# Mutating a nanobody against a bacterial HIT domain protein

Target, a bacterial HIT domain-containing protein: MEQPGKCELCVPQSVLSENALAYMRTDNHPMSRGHVLVIPKRHVVDFFDMTHEEQVAVLELLRKAHGLAAAEHSPDGFNIGVNIGQAAGQSRMHVHVHLIPRYTGDVPDPKGGVRCVLAGSRPA

Starting binder, a nanobody of 125 residues: QVQLQESGGGLVQAGGSLRLSCTTSGFQSRILLLSWFRQAPGEEREFVGAITPSGKTTDYADSVKGRFTISRDNAKNTFYLQMNSLKTEDTAVYYCAAHVYLDFGDRPTPSENYWGQGTQVTVSS

Folding the sequences together gives this model.
């Protein structure tokens, strides 16, 4: 459990871009080439507790992240997502929005996309 | 050993122009992004702009967009910050930085700690 004062995302590191309310950084455990995080500077845990201005700042940086990845890695697609709450897999209690470039063939069957967060076993 | 060296700072009148240079050495194949930051006295360091190693993509903070241009000399290990229409608010120490991210089995921390020593830009009215 992450404690206040030890939140690694509160101190901007690995900054690729920023604006007044948010910053963009590399992911320490990238899922794909060009995977980045967009993070509000304020320590806010739930995405829906961001102010309107913070949400706009995050979207602005997501557009820049898309442009950077497109230019440098030529991905064939993208997933954007955020884990909100432990039930959805949030492990760092500070909002971080993922932009994950996708490449044809990176998985055998990409159909479903973000719907596959509940991809799981069938009942026996 | 990675080294970054800024040059070109100085005193300039408002409305004027100045070009900063940053020479990089030590790990060119591992650079993800080359960037400029600045820090005014008593303030936190802020992002100014960035360029990809290929030179294909640039990014700028809103406060400098349209006035500053980042470019790279492919024949040299140097990238530049061209600052036009300078304002007194642009007075700061300017730092260049190299961000490293390797996904070919070499994963230096994106420590982004590869910084130059800074060069002073002072804009007088």
């Amino acid at each position: 459990m992450e404690q206040p004062g030890k939140c690694e995302l509160c101190v901007p590191q690995s900054v690729l871009s920023e604006n007044a309310l948010a910053y963009m950084r590399t992911d320490n455990h990238p899922m794909s080439r060009g995977h980045v995080l967009v993070i509000p500077k304020r320590h806010v845990v739930d995405f829906f507790d961001m102010t309107h201005e913070e949400q706009v700042a995050v979207l602005e940086l997501l557009r820049k992240a898309h442009g950077l990845a497109a230019a440098e890695h030529s991905p064939d697609g993208f997933n954007i997502g955020v884990n909100i709450g432990q039930a959805a897999g949030q492990s760092r209690m500070h909002v971080h929005v993922h932009l994950i470039p996708r490449y044809t063939g990176d998985v055998p069957d990409p159909k479903g996309g973000v719907r596959c967060v509940l991809a799981g076993s069938r009942p026996a | 050993q990675v080294q970054l060296q800024e040059s070109g700072g100085g005193l300039v009148q408002a409305g004027g122009s100045l070009r900063l240079s940053c020479t990089t050495s030590g790990f060119q194949s591992r650079i993800l992004l080359l960037s400029w930051f600045r820090q005014a006295p008593g303030e936190e360091r802020e992002f100014v702009g960035a360029i990809t190693p290929s030179g294909k993509t640039t990014d700028y903070a809103d406060s400098v967009k349209g006035r500053f241009t980042i470019s790279r000399d492919n024949a040299k290990n140097t990238f530049y910050l061209q600052m036009n229409s300078l304002k007194t608010e642009d007075t700061a120490v300017y730092y260049c930085a190299a961000h490293v991210y390797l996904d070919f089995g070499d994963r230096p921390t994106p420590s982004e700690n590869y910084w130059g020593q800074g060069t002073q830009v002072t804009v007088s009215s």

Numbering is sequential along each chain and follows no antibody scheme. At the starting site, binder L33, F37, F47 and H99 lie against target V15 to E18, where a loop runs into a strand. The binder's CDR2 reaches K64 and E72 in a helical part of the target.

None of these binders has been made or tested: structures and outcomes alike are computed.

## Mutant 1

Imagine the starting design with L33K+Y101F+D103R. How would its affinity compare?

Predicted affinity is lower, so the start is kept. Binder L33 originally rests on target L16, while binder D103 grazes target R33 and binder Y101 has no steady partner. The mutant cannot be placed reliably, leaving its contacts unknown. A lysine against leucine, or an arginine near another arginine, could be unfavorable, but neither is tested alone.

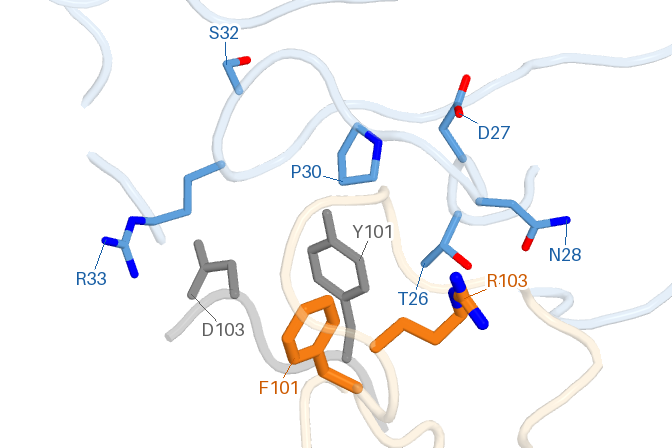
Y101F+D103R near target P30, S32 and R33, with old side chains gray, new ones orange and target residues blue. Throughout, dashed lines are the polar contacts of just the one model drawn; the discussion ignores those that don't recur across predictions.

## Mutant 2

If L33H+K56R+E112R were made, would you call the result a stronger or weaker binder?

Weaker, by prediction, and its position on the target is uncertain. In the start, binder K56 only brushes target A71 and E72, and binder E112 makes no lasting contact. The more polar histidine at binder position 33 may suit target L16 poorly, though the other mutations could also contribute.

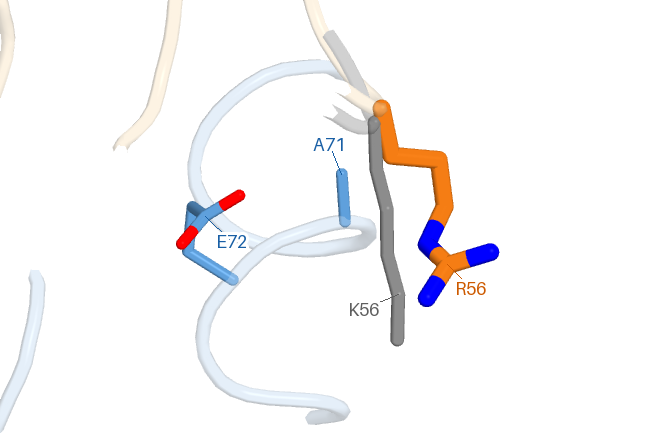
K56R beside target A71 and E72.

## Mutant 3

What would you expect from Y101M alone?

Expect weaker binding, likely. Binder Y101, in CDR3, has no steady target contact in the start, and the mutant has no dependable pose, so contacts do not explain the loss.

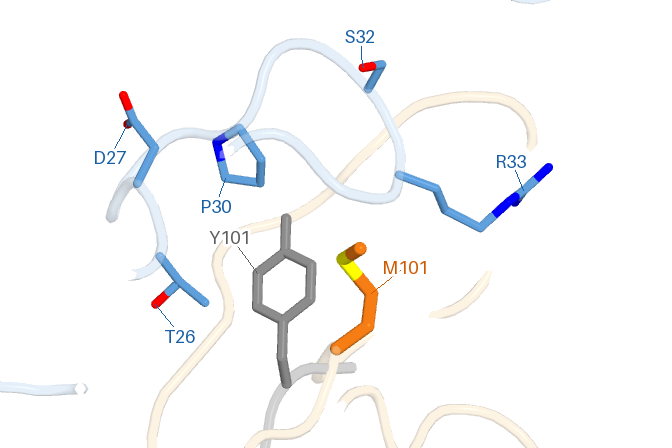
Y101M with target T26, D27, P30, S32 and R33.

## Mutant 4

Suppose the binder differs only by L33I+K56R+E112Y. Where would its affinity stand?

Lower in the prediction, with no clear placement, so the start remains the best design so far. Isoleucine keeps binder position 33 hydrophobic but branches closer to the backbone, which might spoil the fit against target L16. Its effect cannot be separated from those of K56R and E112Y.

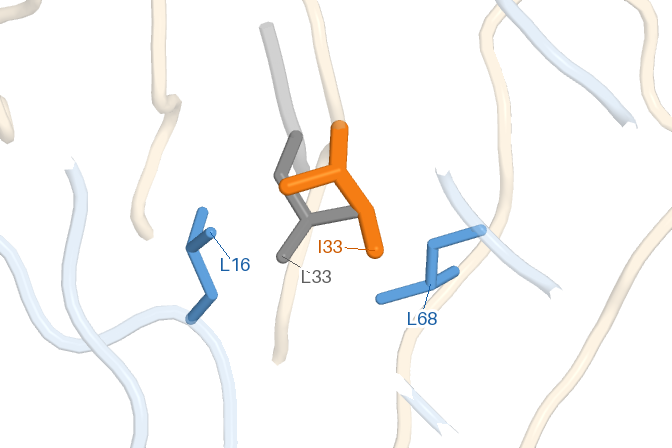
L33I near target L16 and L68.

## Mutant 5

Would N113Q make a stronger or weaker binder?

Far stronger, as computed, and N113Q is carried forward. Binder N113 has no steady partner, whereas Q113 lies against target S14 and hydrogen-bonds to the backbone of S14 and V15. Glutamine's extra methylene probably brings its amide within reach. Binder H99 also moves its hydrogen bond from the backbone of target V15 to target S14.

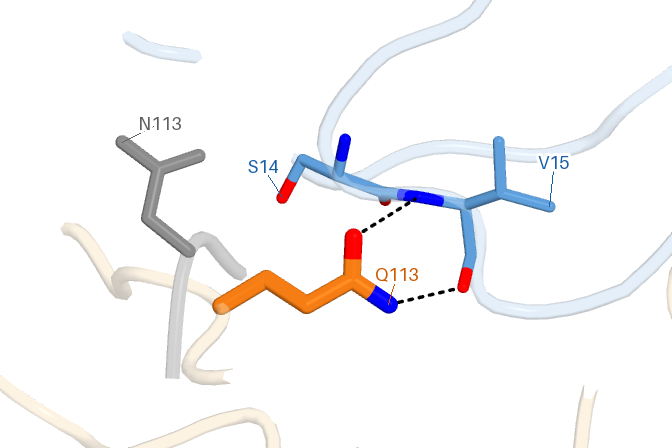
N113Q beside target S14 and V15.

## Mutant 6

What should happen if T57F is added?

Expect stronger binding, probably, and T57F joins the best design so far. Binder T57 only skims target A71, while F57 settles against target K64, G67 and L68. Glycine has no side chain, so the helix plausibly offers room for a ring between the leucine and the lysine's hydrocarbon stem.

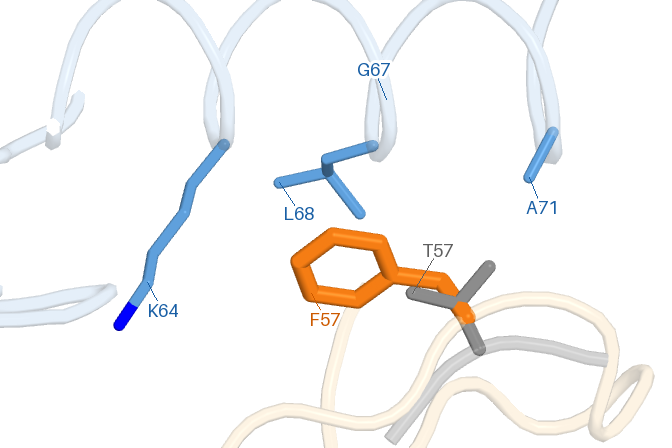
T57F with target K64, G67, L68 and A71.

## Mutant 7

Picture the best design so far with P53R. How would the affinities compare?

Predicted affinity is comparable, and the proline stays. Binder P53 has only a glancing contact with target E72, and arginine finds no steady partner despite that nearby negative charge. Binder K56 gains packing against target A71, without evident benefit.

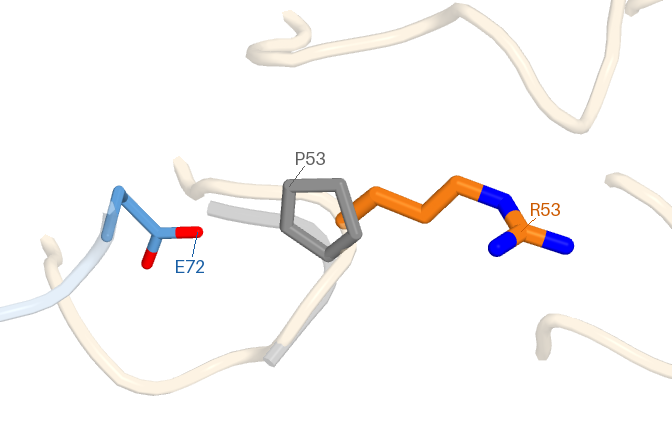
P53R near target E72.

## Mutant 8

With P53S+S54T+D59Q, would you call the binder stronger or weaker?

Much weaker, by prediction, so the set is dropped. Binder D59 forms a salt bridge with target K64 and packs against it. Q59 loses both contacts, although it still hydrogen-bonds to target S17 and adds a bond to the backbone of target L16. Binder T54 keeps the hydrogen bond to target E72, and binder S53 has no steady contact. The lost charge pair is a plausible cause, but this mutant does not isolate it.

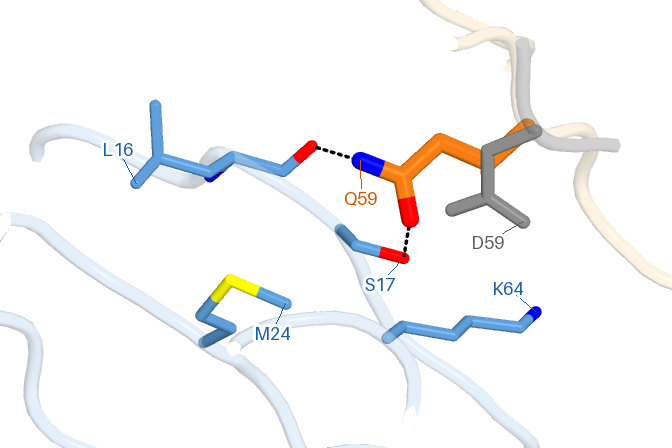
D59Q among target L16, S17, M24 and K64.

## Mutant 9

What would you expect of Q28T+H99L+G105E?

Expect roughly unchanged binding, and none of the three is adopted. Binder L99 preserves histidine's packing against target S14 and L16 without its hydrogen bond, suggesting that the bond is dispensable here. Binder T28 and E105 have no stable partners. Elsewhere, binder F57 loses its packing with target K64 and binder Y101 with target H73, while binder K56 gains target A71.

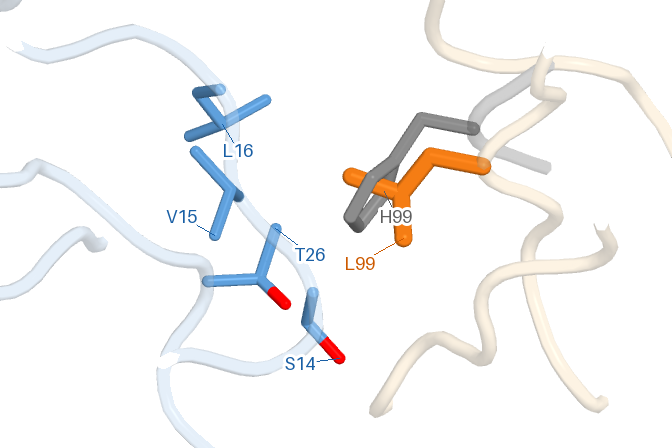
H99L with target S14, V15, L16 and T26.

## Mutant 10

Imagine D59Q as the only change. How would affinity compare?

Computed affinity is far lower, so D59 stays. Glutamine keeps the hydrogen bond to target S17 but gives up the salt bridge and packing with target K64. Binder H99 also loses its bond to target S14. This mutation could account for mutant 8 by itself, and it suggests that position 59 needs a negative charge.

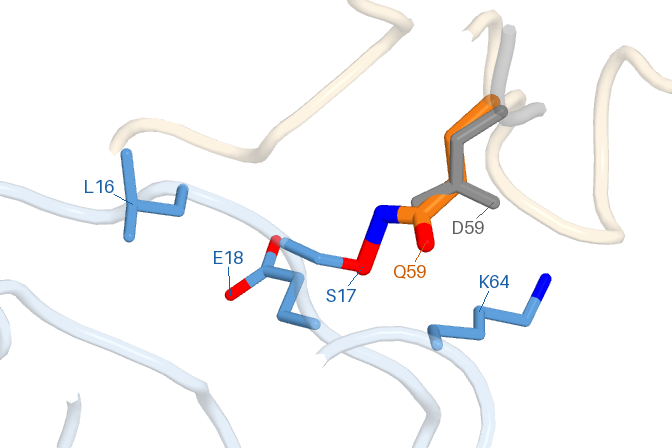
D59Q with target L16, S17, E18 and K64.

## Mutant 11

Is the binder stronger or weaker with S54R?

Neither: predicted binding is comparable, and serine is retained. Binder S54 hydrogen-bonds to target E72, whereas R54 makes no steady contact, and binder F47 picks up target L16. As at position 53, an arginine near the glutamate yields no salt bridge.

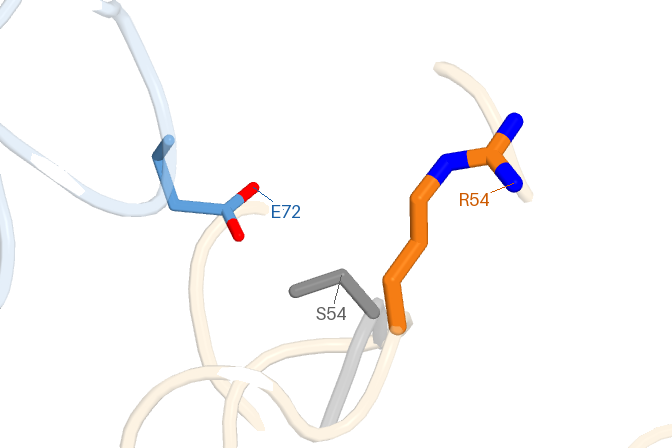
S54R near target E72.

## Mutant 12

What would applying Q28T+T52S+S111A do?

Expect stronger binding, probably, and all three are carried forward. Binder S52 keeps threonine's hydrogen bond and packing with target E72. Binder A111 gives up serine's hydrogen bond to target T26 and only grazes it, while binder T28 has no steady contact. New hydrophobic packing between binder L32 and target L68 may help, but no single mutation can take the credit.

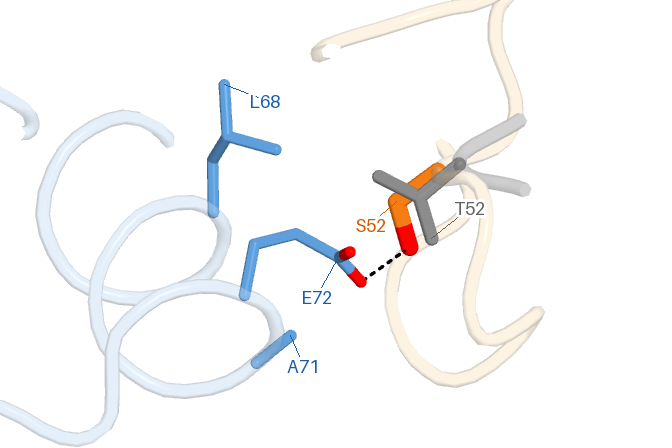
T52S with target L68, A71 and E72.

## Mutant 13

Consider a version differing only by S54H. How does its affinity compare?

Modelled affinity is about the same, so S54 remains. Histidine merely brushes target E72, giving up serine's side-chain and backbone hydrogen bonds. Together with S54R, this suggests that bonding from position 54 adds little.

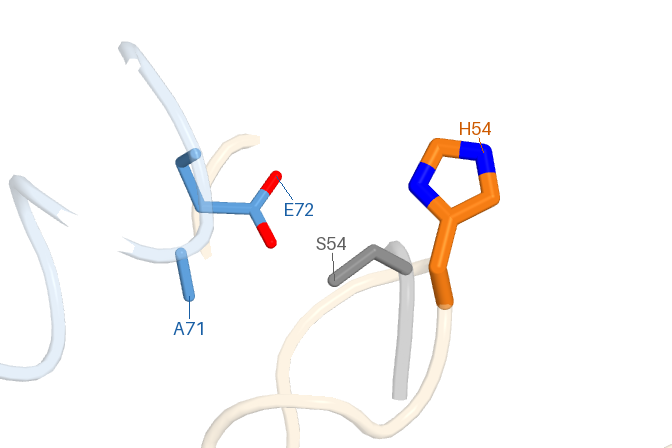
S54H beside target A71 and E72.

## Mutant 14

If S52D+H99V+P108W were made, would binding be stronger or weaker?

Far weaker in the prediction, and the set is discarded. Binder D52 puts a negative charge beside target E72, and binder positions 52 and 54 both lose hydrogen bonding to it. Binder V99 still meets target L16 but no longer bonds to target S14. Binder P108 spans target P30, M31 and S32, whereas the bulkier tryptophan meets only M31. Charge repulsion and a poorer fit to this loop may both contribute.

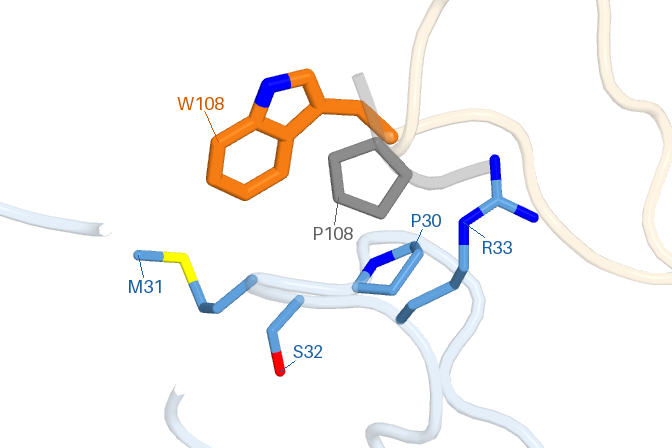
P108W with target P30, M31, S32 and R33.

## Mutant 15

What would you expect from A50V?

Expect much weaker binding, likely, so A50 stays. Either side chain makes only light contact with target L16. However, binder L33 replaces binder L32 against target L68, and binder Q113 loses its packing with target S14. The added bulk may shift the binding loops, though the local contacts do not explain so large a loss.

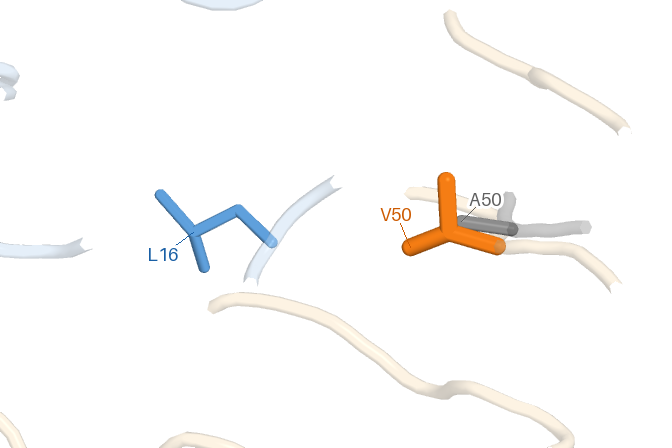
A50V near target L16.

## What this target wants from a binder

The best design overall carries Q28T+T52S+T57F+S111A+N113Q and is predicted to bind far more strongly than the start, with a confidently modelled interface.

Its sequence: QVQLQESGGGLVQAGGSLRLSCTTSGFTSRILLLSWFRQAPGEEREFVGAISPSGKFTDYADSVKGRFTISRDNAKNTFYLQMNSLKTEDTAVYYCAAHVYLDFGDRPTPAEQYWGQGTQVTVSS

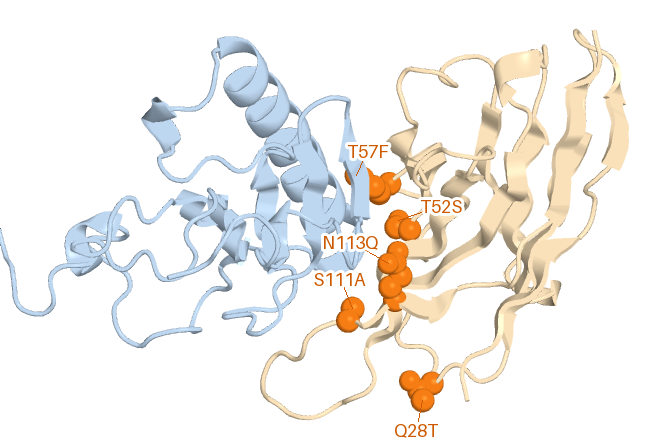
The whole final complex, with the target pale blue, the binder pale orange and side chains that differ from the start as orange spheres.

The predictions most clearly favor three binder residues: a glutamine at 113 reaching the backbone of target S14 and V15, an aromatic ring at 57 against the target helix, and an aspartate at 59 paired with target K64.

Around these, they favor keeping hydrophobic binder L33, F37 and F47 along target V15 to E18, and binder L32 on target L68. A small hydroxyl side chain at binder 52 appears to suit target E72, as proline at binder 108 suits the target loop from P30 to S32, although both positions change only in combined mutants. Binder Y101, which finally rests against target R33 and H73, is preferred to methionine. Binder positions 53 and 54 look tolerant, and 99 appears to accept leucine.

The predictions argue against replacing the acid at binder 59 with a neutral amide or enlarging alanine 50 to valine. More tentatively, they disfavor replacing binder L33 or placing a negative charge beside target E72.